# Side-chain swaps in an antibody against a lytic transglycosylase

The target is a lytic transglycosylase from *Burkholderia cepacia*.

Target sequence (residues cited without a prefix): MMGGEPPVVPPNFPVLACVVQAAHQNDIPLALLLAIGKQEGGRVGMRKPNTDGSTDNGPMQINNRAWGARLSTYGITMDMVADDPCVNVHTAAFILRTEINSAGGNVWFGVGHYHSRTPWRANQYMQLVWKRYQPIVEELERLGYRD

Starting Fv (heavy chain H: and light chain L:, each numbered sequentially): VH: QVQLVQSGAEVKKPGSSVKVSCKASGGAFALAAISWVRQAPGQGLEWMGWINHIIVAENYAQKFQGRVIITADESSNTAYMELNSLKSEDTAVYYCAKIVVHSTNPNGTSSTLTLDIWGQGTMVTVSS VL: DIVLTQTPLSLPVSLGDQASISCRSSQSLLHSNGNTNLHWYLQKPGQSPKLLIYKVSERASGVPDRFSGSGSGTDFTLKISRVEAEDLGVYFCSQTDGKSVSTFGAGTKLELK

Predicted structure:
């Protein structure tokens, strides 16, 4: 733990060490991953139903319809995603990197696509995450985090 | 099909370390998720930990936390398990096993993970 | 921590007998989504373990139908309708939790009388 006091994380969010590692391993700014976590507002064990019969799972609210089949080929079940906080955040960071790469390296398009491929929903999501991102960047700098 | 081939038997002194290799062959994502399990002579199976090198995640059994390091080298398609500060009770056969997800429907809502593909095992003997 | 208790630890049989092996979990393995991640492995002498049954009752590929699994909650059973020589070895029940942690029972040795 750097700096003495940890960054603010949502309740029931994965332990900070896992978030830092997931961000580093996927070349995602730590502040961005934390901002998405705050915006999603999920918790360990959460299986939030959607109208199409899919669920949003765990702290980072990963959708099983969008990702379940692909994650299966990587040896990851949706129960792991919902119930294991570190698997959840590592999976979310991997998904975000995948969406950024699919957007030609455009980080904020990737952030929007994490939530929805519908342009107005993606744009709204980007703006909500941006609002959370700015204070988190300032807090991390105060605590001595450089990513 | 996927095959896992482990490094050969080792004899170690107490206090030393051992690093066992597990080379995967036979398909895309052969090394994606690997678990390590050991079996002391005449005893049952004991899970040690796992690595998923696609999402870059790992977890270790509490008993081994701080003594075991599980890694993977993508370029050689090889996973490793290193056990430090060896004691005589660490004498065992060490297995790598590929984690495979089984599902009874295409939505993944009835998925489970199993250890479906195992290496041949590596005997590690710790004696003074 | 989940503990799996197998009984018996040793099961002497004659070829052609029916065999029954019990696995009891210290906690219910029934997930709120209806899944039960209880599996059975067979380790033949001198070999690595092999998956036999997954999710209580689903036979792995190539497993003969003389093997069947059943149970729910905390109590699970593996049955072999007619034991063959190739069935001898140690049977382990196992569970996996949502954190990918695997737990094994102590094993039941199926052996000739």
């Amino acid at each position: 733990m750097m700096g003495g006091e940890p960054p603010v994380v949502p309740p029931n969010f994965p332990v900070l060490a896992c978030v830092v590692q997931a961000a580093h391993q996927n070349d995602i700014p730590l502040a961005l991953l934390l901002a998405i976590g705050k915006q999603e507002g999920g918790r360990v064990g959460m299986r939030k139903p959607n109208t199409d019969g899919s669920t949003d799972n765990g702290p980072m609210q990963i959708n099983n319809r969008a990702w379940g089949a692909r994650l299966s080929t990587y040896g990851i079940t949706m129960d792991m995603v919902a119930d294991d906080p570190c698997v959840n955040v590592h999976t979310a960071a991997f998904i975000l990197r995948t969406e950024i790469n699919s957007a030609g390296g455009n980080v904020w398009f990737g952030v929007g696509h994490y939530h929805s491929r519908t342009p107005w929903r993606a744009n709204q999501y980007m703006q909500l995450v941006w609002k959370r991102y700015q204070p988190i960047v300032e807090e991390l700098e105060r605590l001595g985090y450089r990513d | 099909q996927v095959q896992l081939v482990q490094s050969g038997a080792e004899v170690k002194k107490p206090g030393s370390s051992v690093k066992v290799s597990c080379k995967a062959s036979g398909g895309a994502f052969a090394l994606a998720a690997i678990s390590w399990v050991r079996q002391a002579p005449g005893q049952g199976l004991e899970w040690m930990g796992w690595i998923n090198h696609i999402i870059v995640a790992e977890n270790y059994a509490q008993k081994f936390q701080g003594r075991v390091i599980i890694t993977a080298d993508e370029s050689s398609n090889t996973a490793y398990m290193e056990l430090n500060s060896l004691k005589s009770e660490d004498t065992a056969v060490y297995y790598c096993a590929k984690i495979v997800v089984h599902s009874t429907n295409p939505n993944g809502t009835s998925s489970t993970l199993t250890l479906d593909i195992w290496g041949q095992g590596t005997m590690v003997t710790v004696s003074s | 921590d989940i503990v799996l208790t197998q009984t018996p630890l040793s099961l002497p049989v004659s070829l052609g007998d029916q065999a029954s092996i019990s696995c009891r979990s210290s906690q219910s393995l029934l997930h709120s989504n209806g899944n039960t991640n209880l599996h059975w492995y067979l380790q033949k002498p001198g070999q690595s373990p092999k998956l036999l049954i997954y999710k209580v009752s689903e036979r792995a590929s190539g497993v003969p139908d003389r093997f069947s699994g059943s149970g729910s909650g905390t109590d699970f059973t593996l049955k072999i309708s007619r034991v063959e020589a190739e069935d001898l070895g140690v049977y382990f029940c196992s569970q996996t939790d949502g954190k990918s942690v695997s737990t094994f029972g102590a094993g039941t040795k199926l052996e000739l009388k």

All structures and binding changes described here are computational predictions, not measurements.

## 1. H:N52Y

The mutant bearing H:N52Y is predicted to perform like the starting design. In CDR-H2, the asparagine hydrogen-bonds to the backbone of target Y74 and rests against I76. Tyrosine bonds to the G75 backbone instead and reaches M80, apparently an even trade. The starting design remains the current lead.

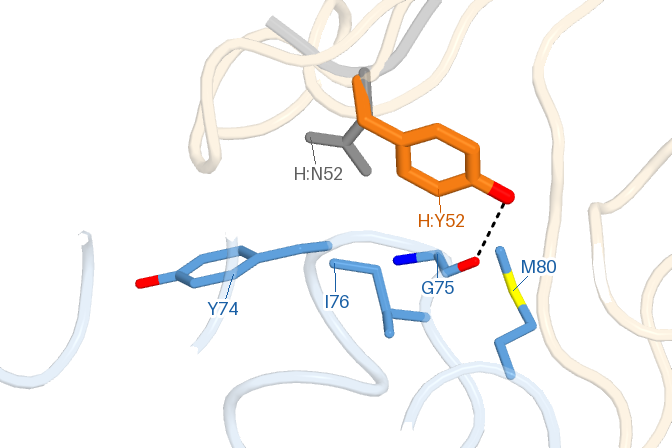
H:N52Y beside target Y74, G75, I76 and M80, with the old side chain gray, the new one orange and target residues blue. Here and below, any dashes link polar atoms that lie close in one sampled model; the description keeps to bonds found in a majority of the models.

## 2. H:V101F and L:S100P

If we introduce H:V101F and L:S100P, we see far looser predicted binding. H:V101 in CDR-H3 lies against target S72, G75 and T77, and L:S100 in CDR-L3 against M80. The mutant cannot be placed reliably on the target, so its contacts are unknown. The ring may be too large, or proline may distort its loop. Neither swap is kept.

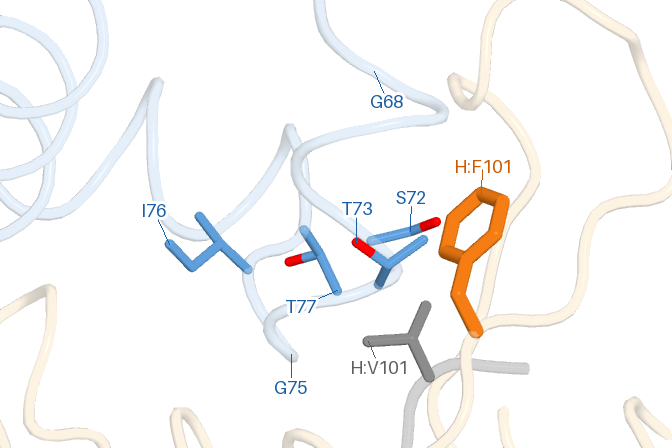
H:V101F with target S72, G75, I76 and T77.

## 3. H:G108Y

If H:G108Y is applied, predicted binding goes up. This CDR-H3 glycine makes no lasting contact, whereas tyrosine covers target G68 and A69, small helix residues that plausibly leave room for a flat ring. Hydrogen bonds also appear from H:H53 to Q25, H:K98 to T73 and H:V101 to S72, although L:N35 loses its bond to D79. This mutant becomes the current lead.

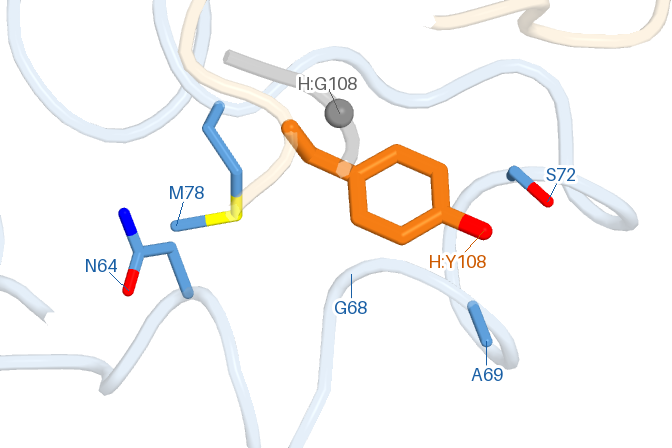
H:G108Y with target G68, A69 and S72.

## 4. H:F29Y

H:F29Y seems to diminish predicted affinity. Either ring at this CDR-H1 position meets target Y74. Elsewhere, contacts are both gained and lost: H:W50 picks up M80, for example, while H:I54 leaves I76. The added hydroxyl finds no hydrogen-bond partner on the target and may be costly to bury, but the contacts give no clear cause. Phenylalanine stays.

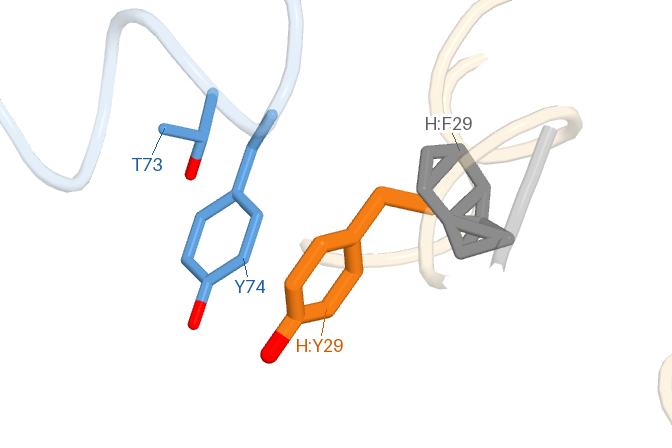
H:F29Y near target T73 and Y74, with the old binder superimposed on the new pose.

## 5. H:P106G and H:Y108G

The mutant bearing H:P106G and H:Y108G is predicted to underperform the current lead. In CDR-H3, the proline's faint contact with target R65 disappears, and position 108 gives up G68 and A69, merely grazing M78. The binder shifts and loses the hydrogen bonds that arrived with the tyrosine. This fits mutant 3, although a floppier loop without proline may contribute. Both swaps are discarded.

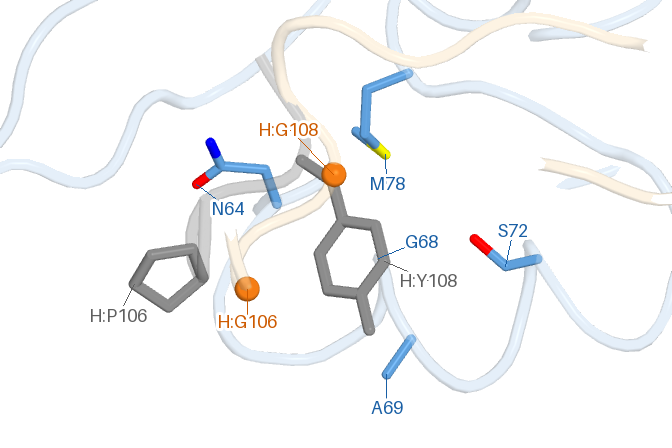
H:Y108G and H:P106G with target N64, G68, A69 and M78.

## 6. H:V56R and L:K99R

With H:V56R and L:K99R introduced, we see tighter predicted binding. In CDR-H2, valine rests on target Q25 and H90. Arginine, a long hydrogen-bond donor, lies along Q25 and bonds to its backbone, while its own backbone bonds to H90. In CDR-L3, L:R99 reaches acidic D84, which lysine does not steadily contact.

Nearby, H:W50 gains V87 and H:I55 bonds to H90, while the H:H53 and H:K98 bonds lapse. Credit cannot be divided between the swaps, and both enter the current lead.

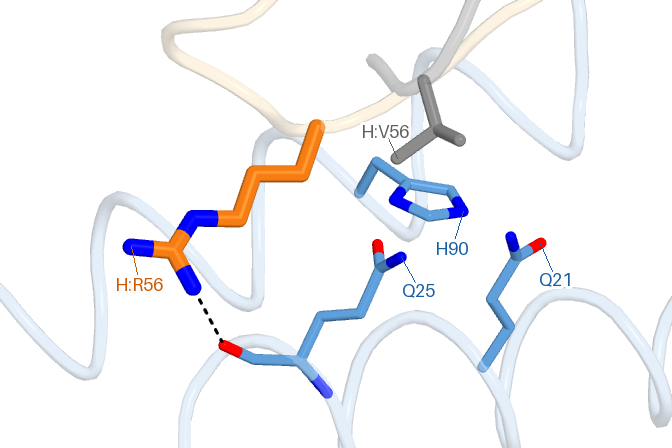
H:V56R with target Q21, Q25 and H90.

## 7. L:N37Y

If L:N37Y is applied, predicted binding goes down. The CDR-L1 asparagine has no stable partner on the target, and tyrosine reaches far enough to hydrogen-bond to D79. However, L:N35, which is bonded to D79 again in the current lead, lets go. The new bond seems only to displace an existing one, and the swap is dropped.

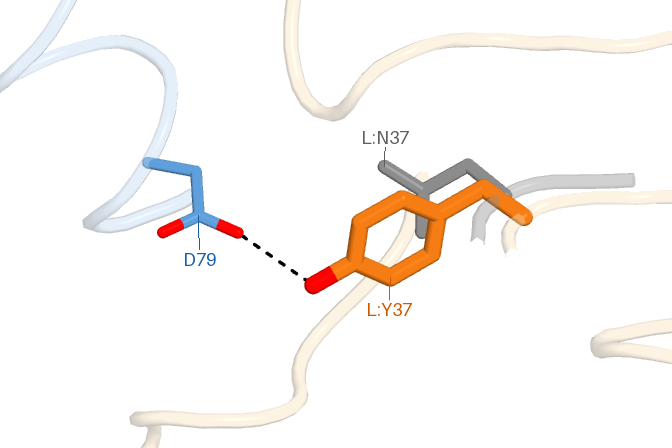
L:N37Y with target D79.

## 8. H:A57S and H:I99L

Together, H:A57S and H:I99L seem to lower predicted affinity. Serine keeps the alanine's contact with target H90 but adds no hydrogen bond. In CDR-H3, leucine loses the isoleucine's slight contact with G75, which H:L113 now meets. An unpaired hydroxyl or altered loop packing could be responsible. Neither swap is retained.

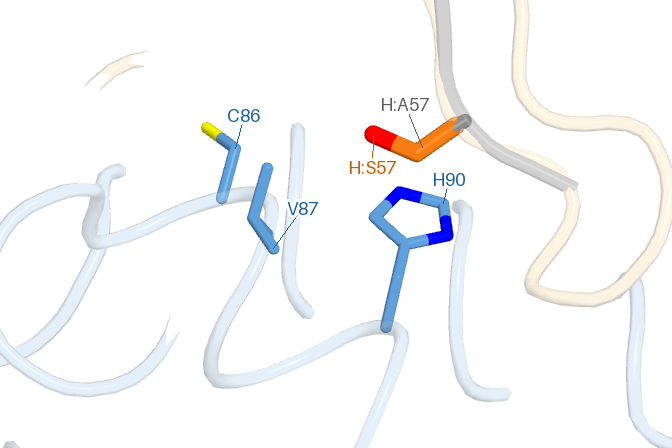
H:A57S with target C86, V87 and H90.

## 9. L:G98F and L:R99K

The mutant bearing L:G98F and L:R99K is expected to bind less well than the current lead. The CDR-L3 glycine skims target D79, M80, D83 and D84, whereas phenylalanine presses on D83. Lysine only brushes D84, and H:R56 loses its bond to Q25. A nonpolar ring probably suits this acidic patch poorly, but the loss of arginine may matter too. The current lead stands.

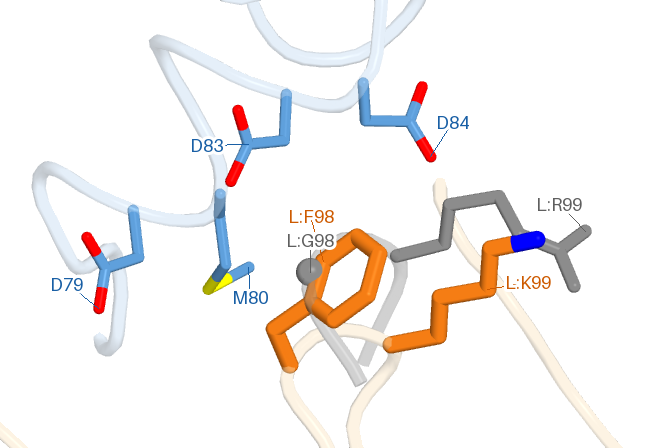
L:G98F and L:R99K with target D79, M80, D83 and D84.

## 10. H:I54W

If we introduce H:I54W, we see much weaker predicted binding. Isoleucine and tryptophan both contact target Y74 and F94 from CDR-H2, so the contacts do not explain the drop. The indole may simply be too bulky beside these aromatic residues. Isoleucine stays.

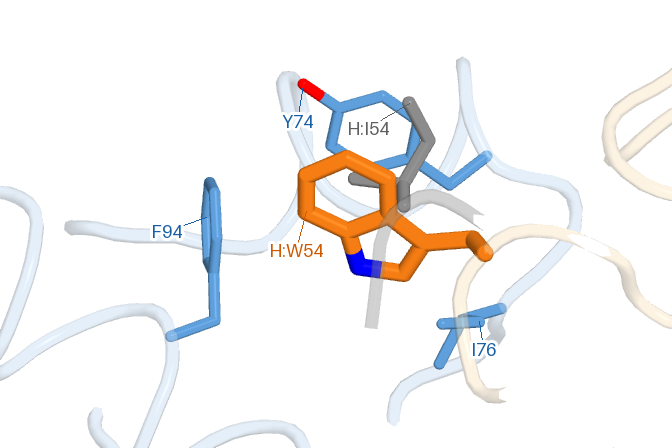
H:I54W with target Y74, I76 and F94.

## 11. H:N52W and H:N107L

If H:N52W and H:N107L are applied, predicted binding falls steeply. Tryptophan trades the backbone bond to target Y74 for one to G75 and reaches M80. In CDR-H3, leucine keeps the backbone bond to N64 and adds contact with R65. The binder shifts, separating H:W50 from V87 and H:V101 from I76. Tyrosine makes a similar trade harmlessly in mutant 1, so the larger indole or the leucine may be the cause. Both are dropped.

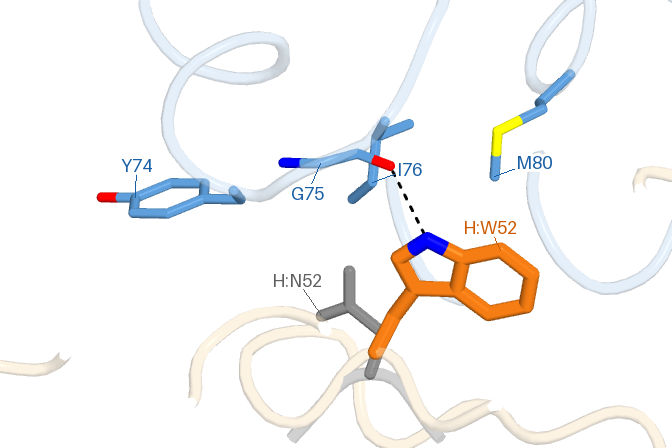
H:N52W with target Y74, G75, I76 and M80.

## 12. H:R56S

H:R56S seems to reduce predicted affinity. Serine preserves the contact with target Q25 and the backbone bond to H90, but loses the bond to the Q25 backbone, and H:I55 leaves V87. This lone swap suggests that arginine's reach matters here, and arginine stays.

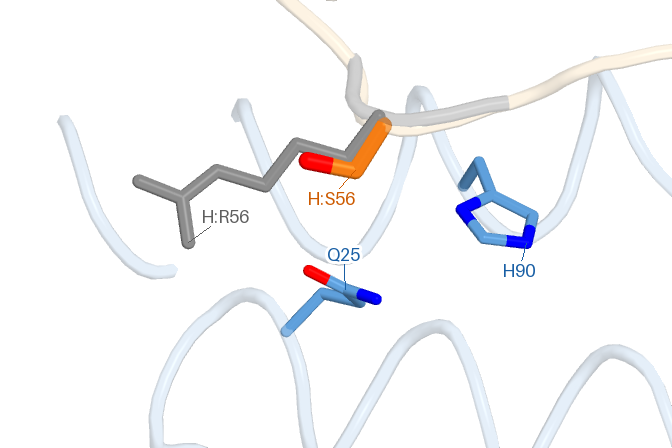
H:R56S with target Q25 and H90.

## 13. H:R56V and L:H31R

The mutant bearing H:R56V and L:H31R is predicted to fall short of the current lead. Valine touches target Q21, Q25 and H90 without arginine's hydrogen bonds, and several neighboring contacts revert to their state before mutant 6. In CDR-L1, histidine bonds to D83, whereas arginine finds no steady partner despite its complementary charge. Either loss could explain the result, and neither swap is kept.

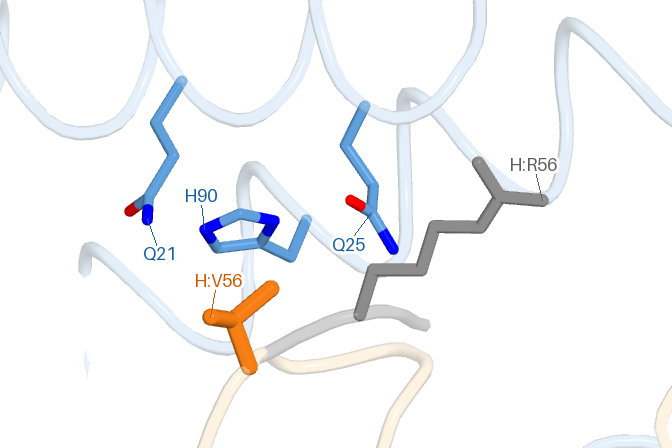
H:R56V with target Q21, Q25 and H90.

## 14. H:I54V and H:S111T

With H:I54V and H:S111T introduced, we see steady predicted binding. Valine still meets target Y74 and F94, and threonine, like serine, rests on T77 from CDR-H3. Beside mutant 10, this suggests that position 54 tolerates a small trim better than added bulk. The current lead is unchanged.

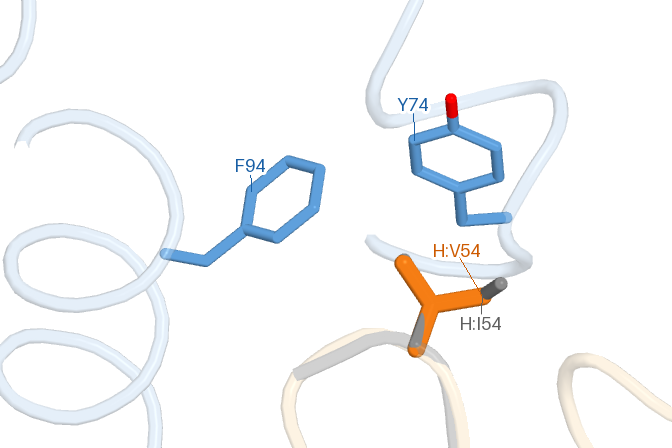
H:I54V with target Y74 and F94.

## 15. H:N107Y

If H:N107Y is applied, predicted binding stays flat. Tyrosine keeps the backbone bond to target N64, lies against G53, S54 and R65, and hydrogen-bonds to R65 and the D52 backbone. These additions bring no evident gain, perhaps because they replace equally good interactions with water. The swap is not carried forward.

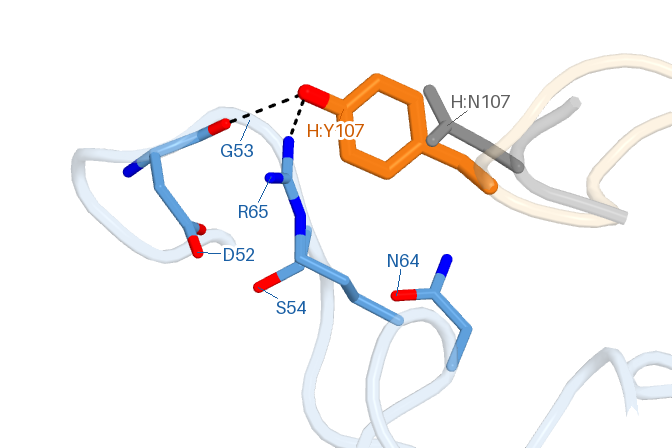
H:N107Y with target D52, G53, S54, N64 and R65.

## 16. H:A57L

H:A57L seems to enhance predicted affinity. Alanine reaches only target H90, whereas leucine extends from CDR-H2 across C86, V87 and H90 on one helix. It probably covers nonpolar surface that neither alanine nor the serine of mutant 8 can reach. This mutant becomes the current lead.

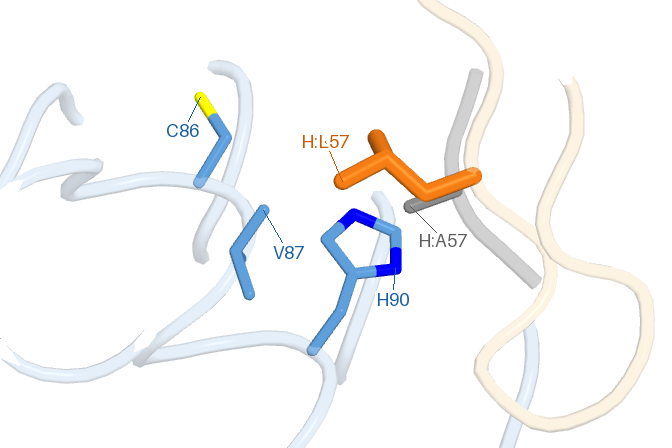
H:A57L with target C86, V87 and H90.

## 17. L:N33S

The mutant bearing L:N33S is predicted to match the current lead. Serine preserves the CDR-L1 hydrogen bond to target D79, while L:H31 gains contact with D79 and L:R99 leaves D84. Either small polar donor appears adequate, and asparagine stays.

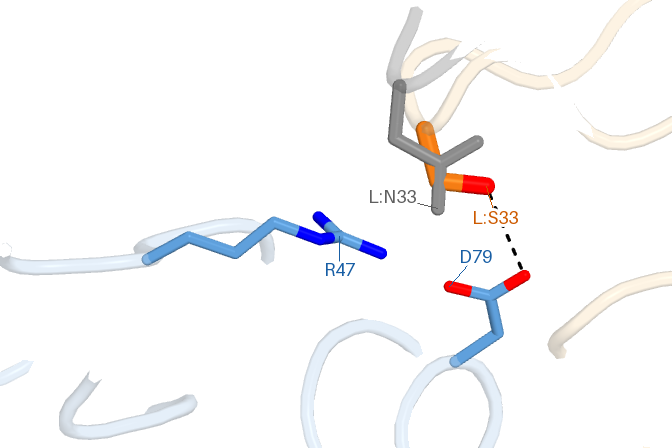
L:N33S with target R47 and D79.

## The resulting design and the target's preferences

The best design is mutant 16, which carries H:V56R, H:A57L, H:G108Y and L:K99R. It is predicted to bind far better than the starting Fv, with a confidently modelled interface.

Final sequence: VH: QVQLVQSGAEVKKPGSSVKVSCKASGGAFALAAISWVRQAPGQGLEWMGWINHIIRLENYAQKFQGRVIITADESSNTAYMELNSLKSEDTAVYYCAKIVVHSTNPNYTSSTLTLDIWGQGTMVTVSS VL: DIVLTQTPLSLPVSLGDQASISCRSSQSLLHSNGNTNLHWYLQKPGQSPKLLIYKVSERASGVPDRFSGSGSGTDFTLKISRVEAEDLGVYFCSQTDGRSVSTFGAGTKLELK

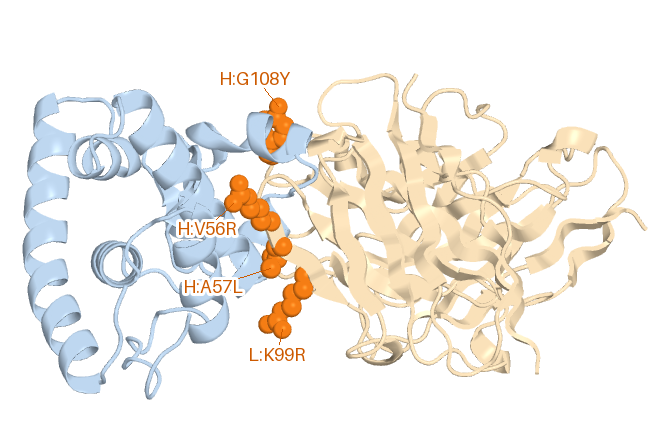
The final complex, with the target pale blue, the binder pale orange and side chains that differ from the start as orange spheres.

The predictions favor a largely nonpolar center over target Y74, I76, V87, H90 and F94. H:F29 and H:W50 supply rings, while H:I54, H:I55 and H:L57 supply medium-sized aliphatic side chains. H:N52 and H:V101 hold the stretch from Y74 to T77. The clearest single gains come from covering more helix surface, with tyrosine at H:108 over G68 and A69 and leucine at H:57 over C86 and V87.

Around this center, the predictions favor well-placed polar groups: arginine at H:56 to reach the Q25 backbone, small donors at L:33 and L:35 for D79, and L:H31 for D83. L:R99 suits D84, though its contribution is never isolated.

They disfavor tryptophan at H:54, tyrosine at H:29 or L:37, and serine at H:56. Bulky rings at H:101 and L:98, tryptophan at H:52 and proline at L:100 are also suspect, but appear only in paired swaps. Extra contacts alone, as at H:107, do not ensure better predicted binding.